Tuning a minibinder against pyridoxamine 5'-phosphate oxidase

The target was pyridoxamine 5'-phosphate oxidase, with this sequence: MSDSPAPERPLEQTVFDEWPDAVRALFDGSSLTSKAGFTASLLSVDTNGHIRTSLLGVGELYAPDSRTLCIALWPLARATRAITQSGRAALSFVCDEAFYQVQLRVKPLASVAGDDSGLVYLIGSIDTAEAQSVRYARLTSGITFELAEEREAVLDRWERQIEHLKQAAAGASRLDV

The starting design was a 77-residue minibinder: GPHPITEEEMIDLLEKLKAAGASEDALMAFNRLYALHKKSSDGAERKRYLLQAAEILKKNGLSEADIQLMRNAADAQ

Co-folded model of the target and the binder:
């Protein structure tokens, strides 16, 4: 067997501030059934400086354009308070065999009339982001989960959440100058 | 001014509901009642939402002290 050559540059990294097409398609609010096992880690820093991690699914994330991410969170989550107070969050996930880290500037996003879910909506703009991979290995997945026998109920709720996020995002876009 | 119940206290109660095995529907309802209470400018409405939240605590077997914390908060609206 031949000896392995000296390592090549093992890390490939791309820095960006607009969603790559594959990521935009992941967060486009469609095909939730086929995406149901996906998770992203939402990172926040609380007032004590502690880093908190929350797992989000595709029913809680929506990218209305190439620089924006809308997020739906429960009001009684510590991440919600932390992000609302700091105006900052990060998102990490795996997509297309690369590890993504996205730094977001975040502000409240007003819900639309008729949305009685009680969710807190946030709208984030990409401050900076990076995708990383290595040539000698394939990053096949991040954290994943399977929806169990409550699958239809979760997907139905996610469809409603995404519809409300789309409406809220559209309303916010009309108010921007 | 004094606050009848803090967000931290509400989060702690939600965690106790989870630990007590409350259904996902109950957890979602508790979150929704807090959101409605926070948005409301009408004291009677705010009281009603917190009393409904207290009933969720009671139905899920939380301590009398926890239930009374919520009822006291409702009376302070």
């Amino acid at each position: 067997m031949s000896d392995s050559p000296a390592p090549e540059r093992p890390l490939e990294q791309t820095v960006f501030d607009e969603w790559p097409d594959a990521v935009r398609a992941l967060f486009d609010g469609s095909s939730l059934t086929s995406k149901a096992g996906f998770t992203a880690s939402l990172l926040s820093v609380d007032t004590n400086g502690h880093i908190r991690t929350s797992l989000l699914g595709v029913g809680e994330l929506y990218a209305p354009d190439s620089r924006t991410l809308c997020i739906a969170l429960w009001p009684l989550a510590r991440a919600t308070r932390a992000i609302t107070q700091s105006g900052r969050a990060a998102l990490s996930f795996v997509c297309d065999e690369a590890f993504y880290q996205v730094q977001l500037r975040v502000k409240p996003l007003a819900s639309v009339a008729g949305d009685d879910s009680g969710l807190v909506y946030l709208i984030g703009s990409i401050d900076t982001a990076e995708a990383q991979s290595v040539r000698y290995a394939r990053l096949t997945s991040g954290i994943t989960f399977e929806l169990a026998e409550e699958r239809e109920a979760v997907l139905d709720r996610w469809e409603r959440q995404i519809e409300h996020l789309k409406q809220a995002a559209a309303g916010a876009s009309r108010l921007d100058v | 001014g004094p606050h009848p119940i803090t967000e931290e206290e509400m989060i702690d109660l939600l965690e106790k509901l989870k630990a007590a095995g409350a259904s996902e529907d109950a957890l979602m309802a508790f979150n929704r009642l807090y959101a409605l209470h926070k948005k409301s400018s009408d004291g009677a409405e705010r009281k009603r939402y917190l009393l409904q939240a207290a009933e969720i605590l009671k139905k899920n077997g939380l301590s009398e002290a926890d239930i009374q914390l919520m009822r006291n908060a409702a009376d302070a609206q």

The site on the target combined a loop bearing Trp74, Pro75 and Leu76, the helical arginines Arg78, Arg81 and Arg157, and another loop running from Asp116 to Gly118. The binder's first helix faced Leu76, Arg78 and Arg81, while its second lay across both loops and reached Arg157.

All the structures and binding outcomes here came from computation, and none from experiment. Each mutant was built on the best design so far, which we'll call the reference, and compared with it. Every swap was in the binder.

The L36G and A44S mutant was predicted to bind more avidly than the starting design, and it became the reference. Neither position, in the second and third helices respectively, touched the target steadily before or after. Elsewhere, the binder's Leu14 settled against the target's Leu76, and its Arg32 lost a hydrogen bond to the backbone of Asp116. The benefit was presumably indirect, and neither swap could be credited alone.

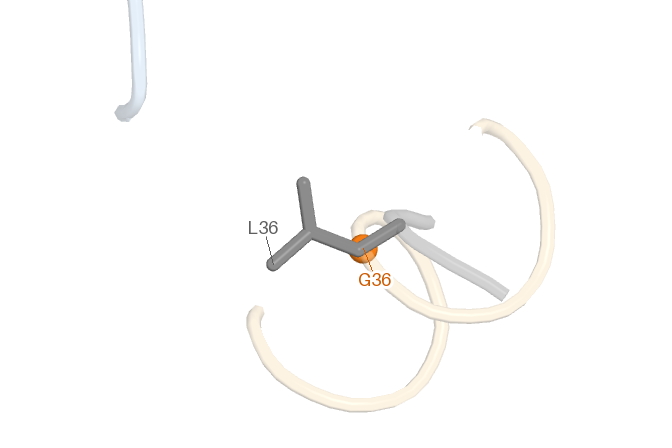
L36G, with the old side chain gray and the new one orange; target residues, blue in these close-ups, are too distant to appear here. In every panel, a dashed line is a polar contact in that particular model; the text follows the consensus of the predictions, so the two can differ.

For the E8D variant, the predicted affinity declined. Glu8, in the first helix, had formed salt bridges with both Arg78 and Arg81 of the target. Aspartate, one carbon shorter, held only Arg81, suggesting that reach mattered. The binder's Tyr34 also slipped off Pro75, though its Glu24 gained a salt bridge to Arg157.

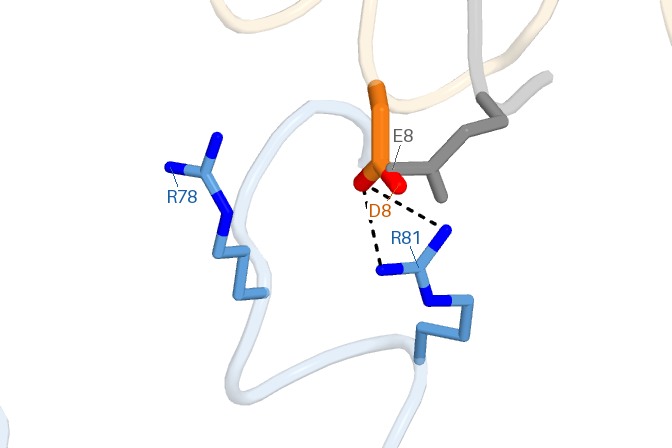
E8D beside the target's Arg78 and Arg81.

Next door, the E7D variant was a predicted loss and was dropped. Both acids paired with the target's Arg81, so the local contact didn't explain it. The only contact to go was, again, the binder's Tyr34 against Pro75.

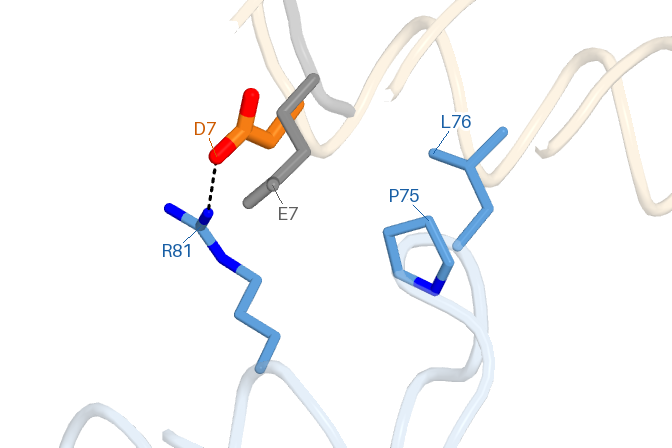
E7D with the target's Pro75, Leu76 and Arg81.

With D12W and E15R included, the binder was expected to underperform the reference by a wide margin. In the first helix, Asp12 had paired with the target's Arg78, and Glu15 had grazed it. The mutant could not be placed on the target with confidence, so its contacts were unknown. Trading two acids for a bulky ring and a positive charge plausibly spoiled the match to that arginine.

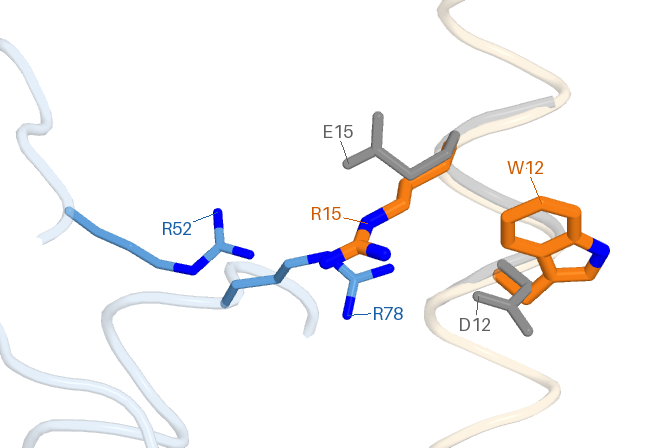
D12W and E15R laid onto the earlier design's pose, near the target's Arg52 and Arg78.

Predicted binding strength for the L14N variant was higher than for the reference, so this swap was carried forward. Leucine and asparagine both rested against the target's Leu76, and the binder's neighboring Ile11 now reached Arg81 as well. A slightly smaller, polar side chain may have let the first helix seat more closely.

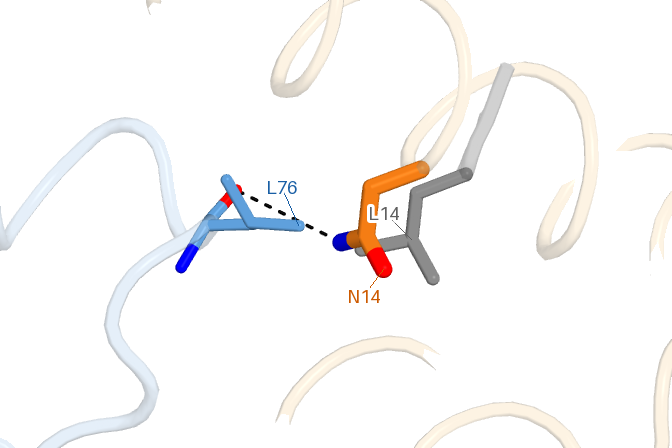
L14N next to the target's Leu76.

The binder with K47R roughly matched the reference in the model and was not kept. This third-helix swap preserved the charge, and neither side chain had a steady partner on the target. The binder's Arg32 lost a hydrogen bond to the backbone of Ser117, at no apparent cost.

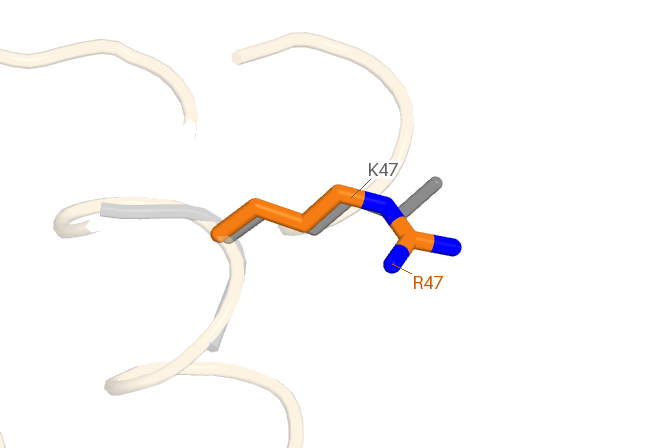
K47R, with no target residue near enough to draw.

The K18A mutant was expected to bind more avidly than the reference, and it took over that role. Position 18 made no lasting target contact as either residue, but the binder's Glu15, a helical turn away, gained a salt bridge to Arg78. Removing the lysine may have freed that glutamate, or eased repulsion from the target's arginines. Arg32's hydrogen bond to Ser117 disappeared here too.

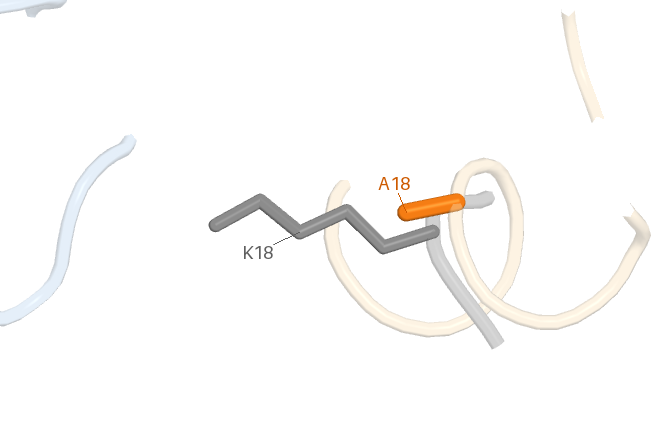
K18A, with no target residue within drawing distance.

For the variant combining E8D and D12E, the computed affinity held about steady, and the reference stayed. Asp8 again kept the target's Arg81 but lost Arg78, while Glu12 only brushed Arg78, where Asp12 had made a salt bridge. The binder's Arg32 also left Ser117. These losses didn't explain a level result, though preserving both negative charges may have helped.

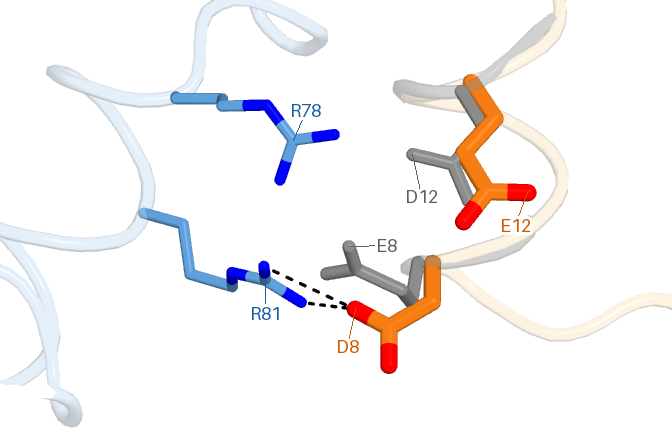
E8D and D12E facing the target's Arg78 and Arg81.

The E15D and Y34S variant was dropped, with far weaker predicted binding. Asp15 kept the salt bridge to the target's Arg78 but no longer lay against its side chain, as glutamate had. In the second helix, Tyr34 had covered both Pro75 and Leu76, whereas serine reached only Leu76. Both swaps gave up contact surface, and their shares of the loss could not be separated.

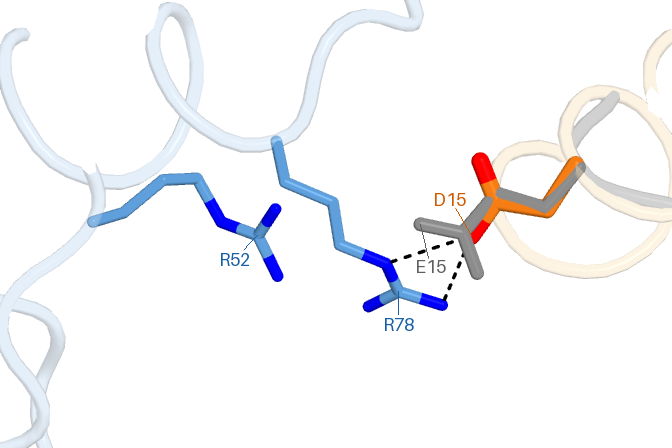
E15D near the target's Arg52 and Arg78.

Carrying N31S and A35V, the binder was predicted to fall far short of the reference. Asn31, in the second helix, had nestled against the target's Trp74, Pro75 and Leu76 and hydrogen-bonded to the Leu76 backbone. Serine retained only Pro75. Position 35 shifted from Gly118 to Pro75, while the binder's Tyr34 lost Pro75 and its Met28 lost Arg157. New contacts from Glu7, Leu27 and Arg32 evidently did not compensate.

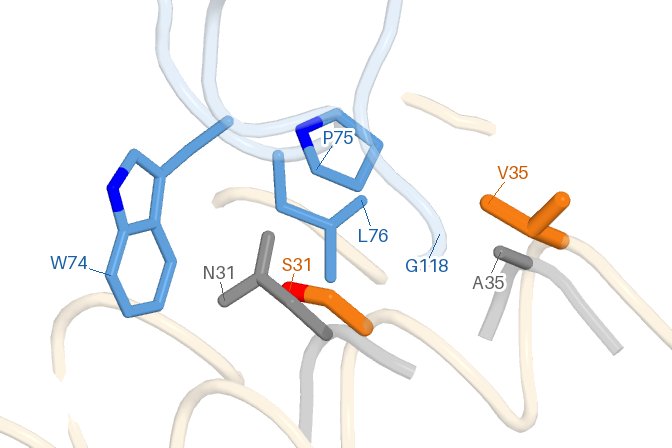
N31S and A35V among the target's Trp74, Pro75, Leu76 and Gly118.

Modelled binding strength for the E7K variant was lower than for the reference. Glu7 had leaned on the target's Arg81, but lysine left it and hardly reached Pro75. The binder's Glu8 lost its salt bridge to Arg78, although Asn14 gained a hydrogen bond to the Leu76 backbone. A positive charge was probably unwelcome beside these arginines.

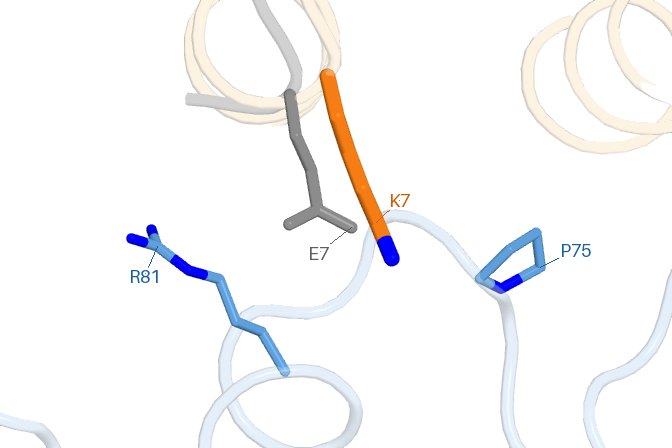
E7K with the target's Pro75 and Arg81.

The binder with A35V alone underperformed the reference in the prediction. Alanine had sat against the target's Gly118. Valine kept that contact and added Pro75, but the binder's Tyr34 lost its own hold there, as though crowded out by the branched side chain. The decline was milder than with N31S included, which suggested that Asn31 mattered in its own right.

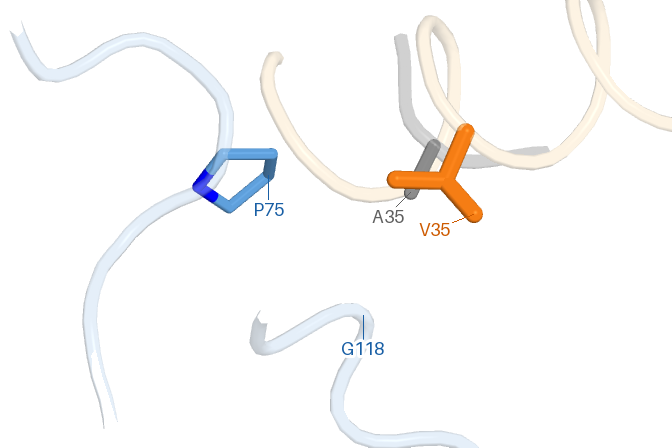
A35V alongside the target's Pro75 and Gly118.

The N14F mutant was expected to bind far less avidly than the reference. Asn14 had rested on the target's Leu76, and with phenylalanine no reliable binding arrangement emerged. Since leucine had been workable here and asparagine better, the ring was probably too large for the space.

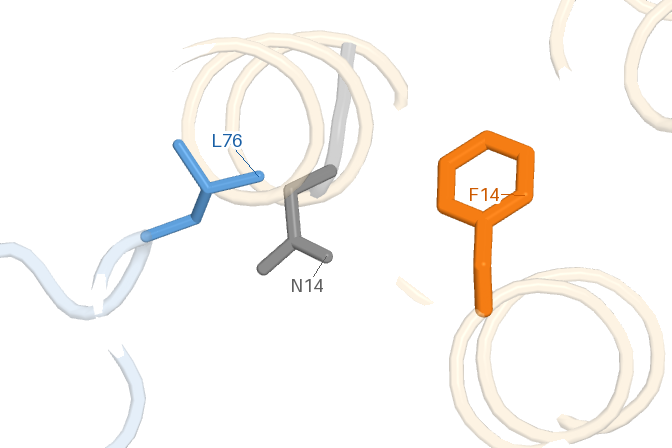
N14F superimposed on the earlier design's pose, beside the target's Leu76.

For the R32F variant, the predicted affinity declined sharply. Both residues touched the target's Ser117 from the second helix, but the binder's Glu7 lost Arg81, its Tyr34 lost Pro75, and its Glu24 came close to the target's like-charged Glu150. A rigid, nonpolar ring may have suited this polar loop poorly and shifted the whole binder.

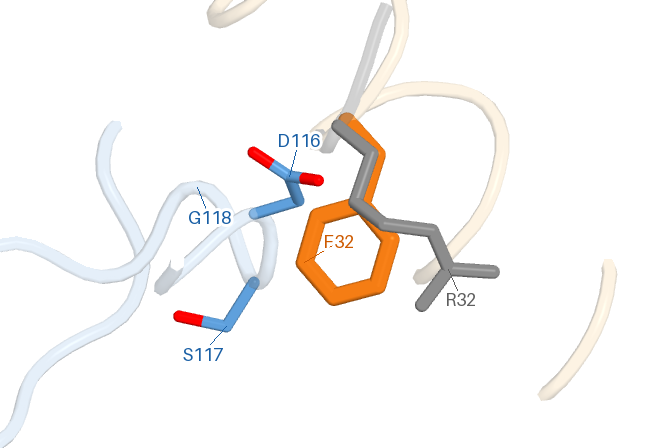
R32F by the target's Asp116, Ser117 and Gly118.

The F30W variant was dropped, as its modelled binding was much worse. Tryptophan met the target's Leu76 just as phenylalanine had, while Tyr34, one turn along the second helix, came off Pro75. The larger ring may have disturbed the packing, though that one lost contact hardly accounted for so steep a fall.

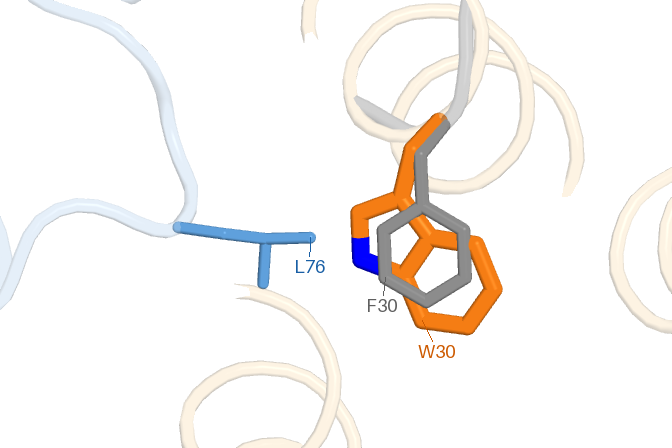
F30W against the target's Leu76.

With A35V and Q52E together, the binder was expected to trail the reference. Valine again added the target's Pro75 to Gly118, and the binder's Tyr34 again lost Pro75. Position 52, in the binder's third helix, stayed clear of the interface. Arg32 gained a salt bridge and a backbone hydrogen bond to the target's Asp116, yet the result resembled that of A35V alone.

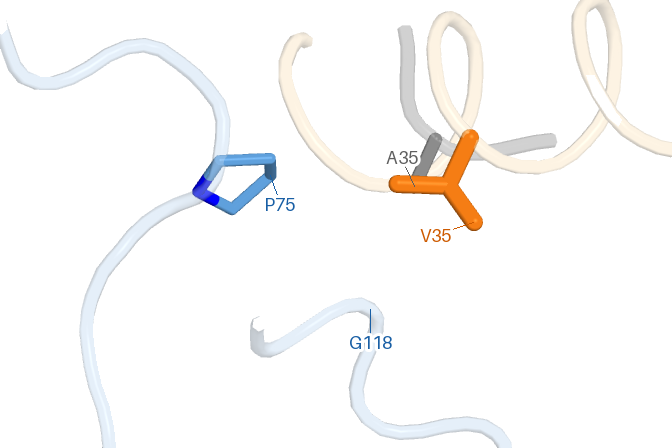
A35V with the target's Pro75 and Gly118.

Predicted binding strength for the E15R variant was far lower than for the reference. Glu15's salt bridge to the target's Arg78 gave way to two positive side chains pressed together. The binder's Glu8 and Asp12 lost their bridges to Arg78 as well, while Glu7 traded packing on Arg81 for a salt bridge. One charge reversal seemed to have undone the whole network around Arg78, even without D12W.

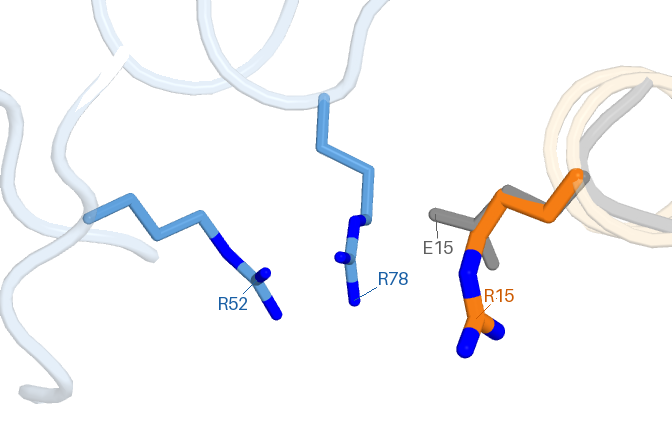
E15R near the target's Arg52 and Arg78.

The best design overall carried L14N, K18A, L36G and A44S. It was predicted to bind far better than the start, with a confidently modelled interface. Its sequence was: GPHPITEEEMIDLNEKLAAAGASEDALMAFNRLYAGHKKSSDGSERKRYLLQAAEILKKNGLSEADIQLMRNAADAQ

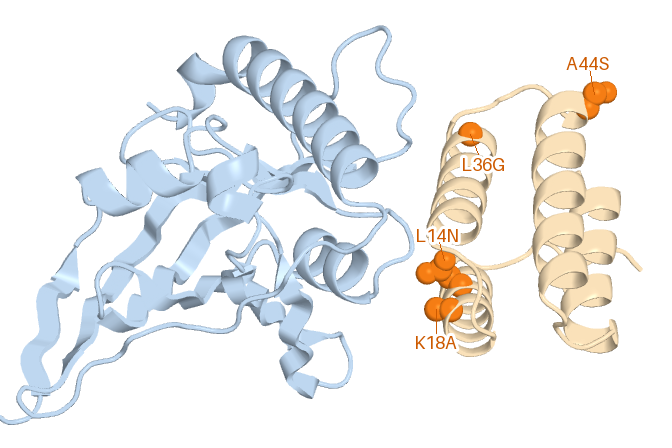
The final complex, with the target pale blue, the binder pale orange and the side chains changed from the start as orange spheres.

So what did this target want? The predictions favored an acidic first helix facing its Arg78 and Arg81, with glutamates at binder positions 7, 8 and 15 and aspartate at 12. Shortening the acid at 7 or 8 on its own was disfavored, as was a positive charge at 7 or, especially, 15.

Around the target's Trp74, Pro75 and Leu76, they favored a close fit. The binder's Met10, Ile11 and Phe30 supplied nonpolar packing on Leu76, Asn31 bonded to its backbone, and Tyr34 covered Pro75, a contact missing from many of the weaker mutants. Asparagine did best at 14, alanine beat valine at 35 beside Gly118, and arginine beat phenylalanine at 32 beside Ser117. Glu24 and Met28, never varied, held the target's Arg157.

Above all, the predictions argued against added bulk at 14, 30 and 35, and against positive charge facing the arginines. They favored keeping the interface's main side chains in place and making modest changes around them, such as alanine for lysine at 18.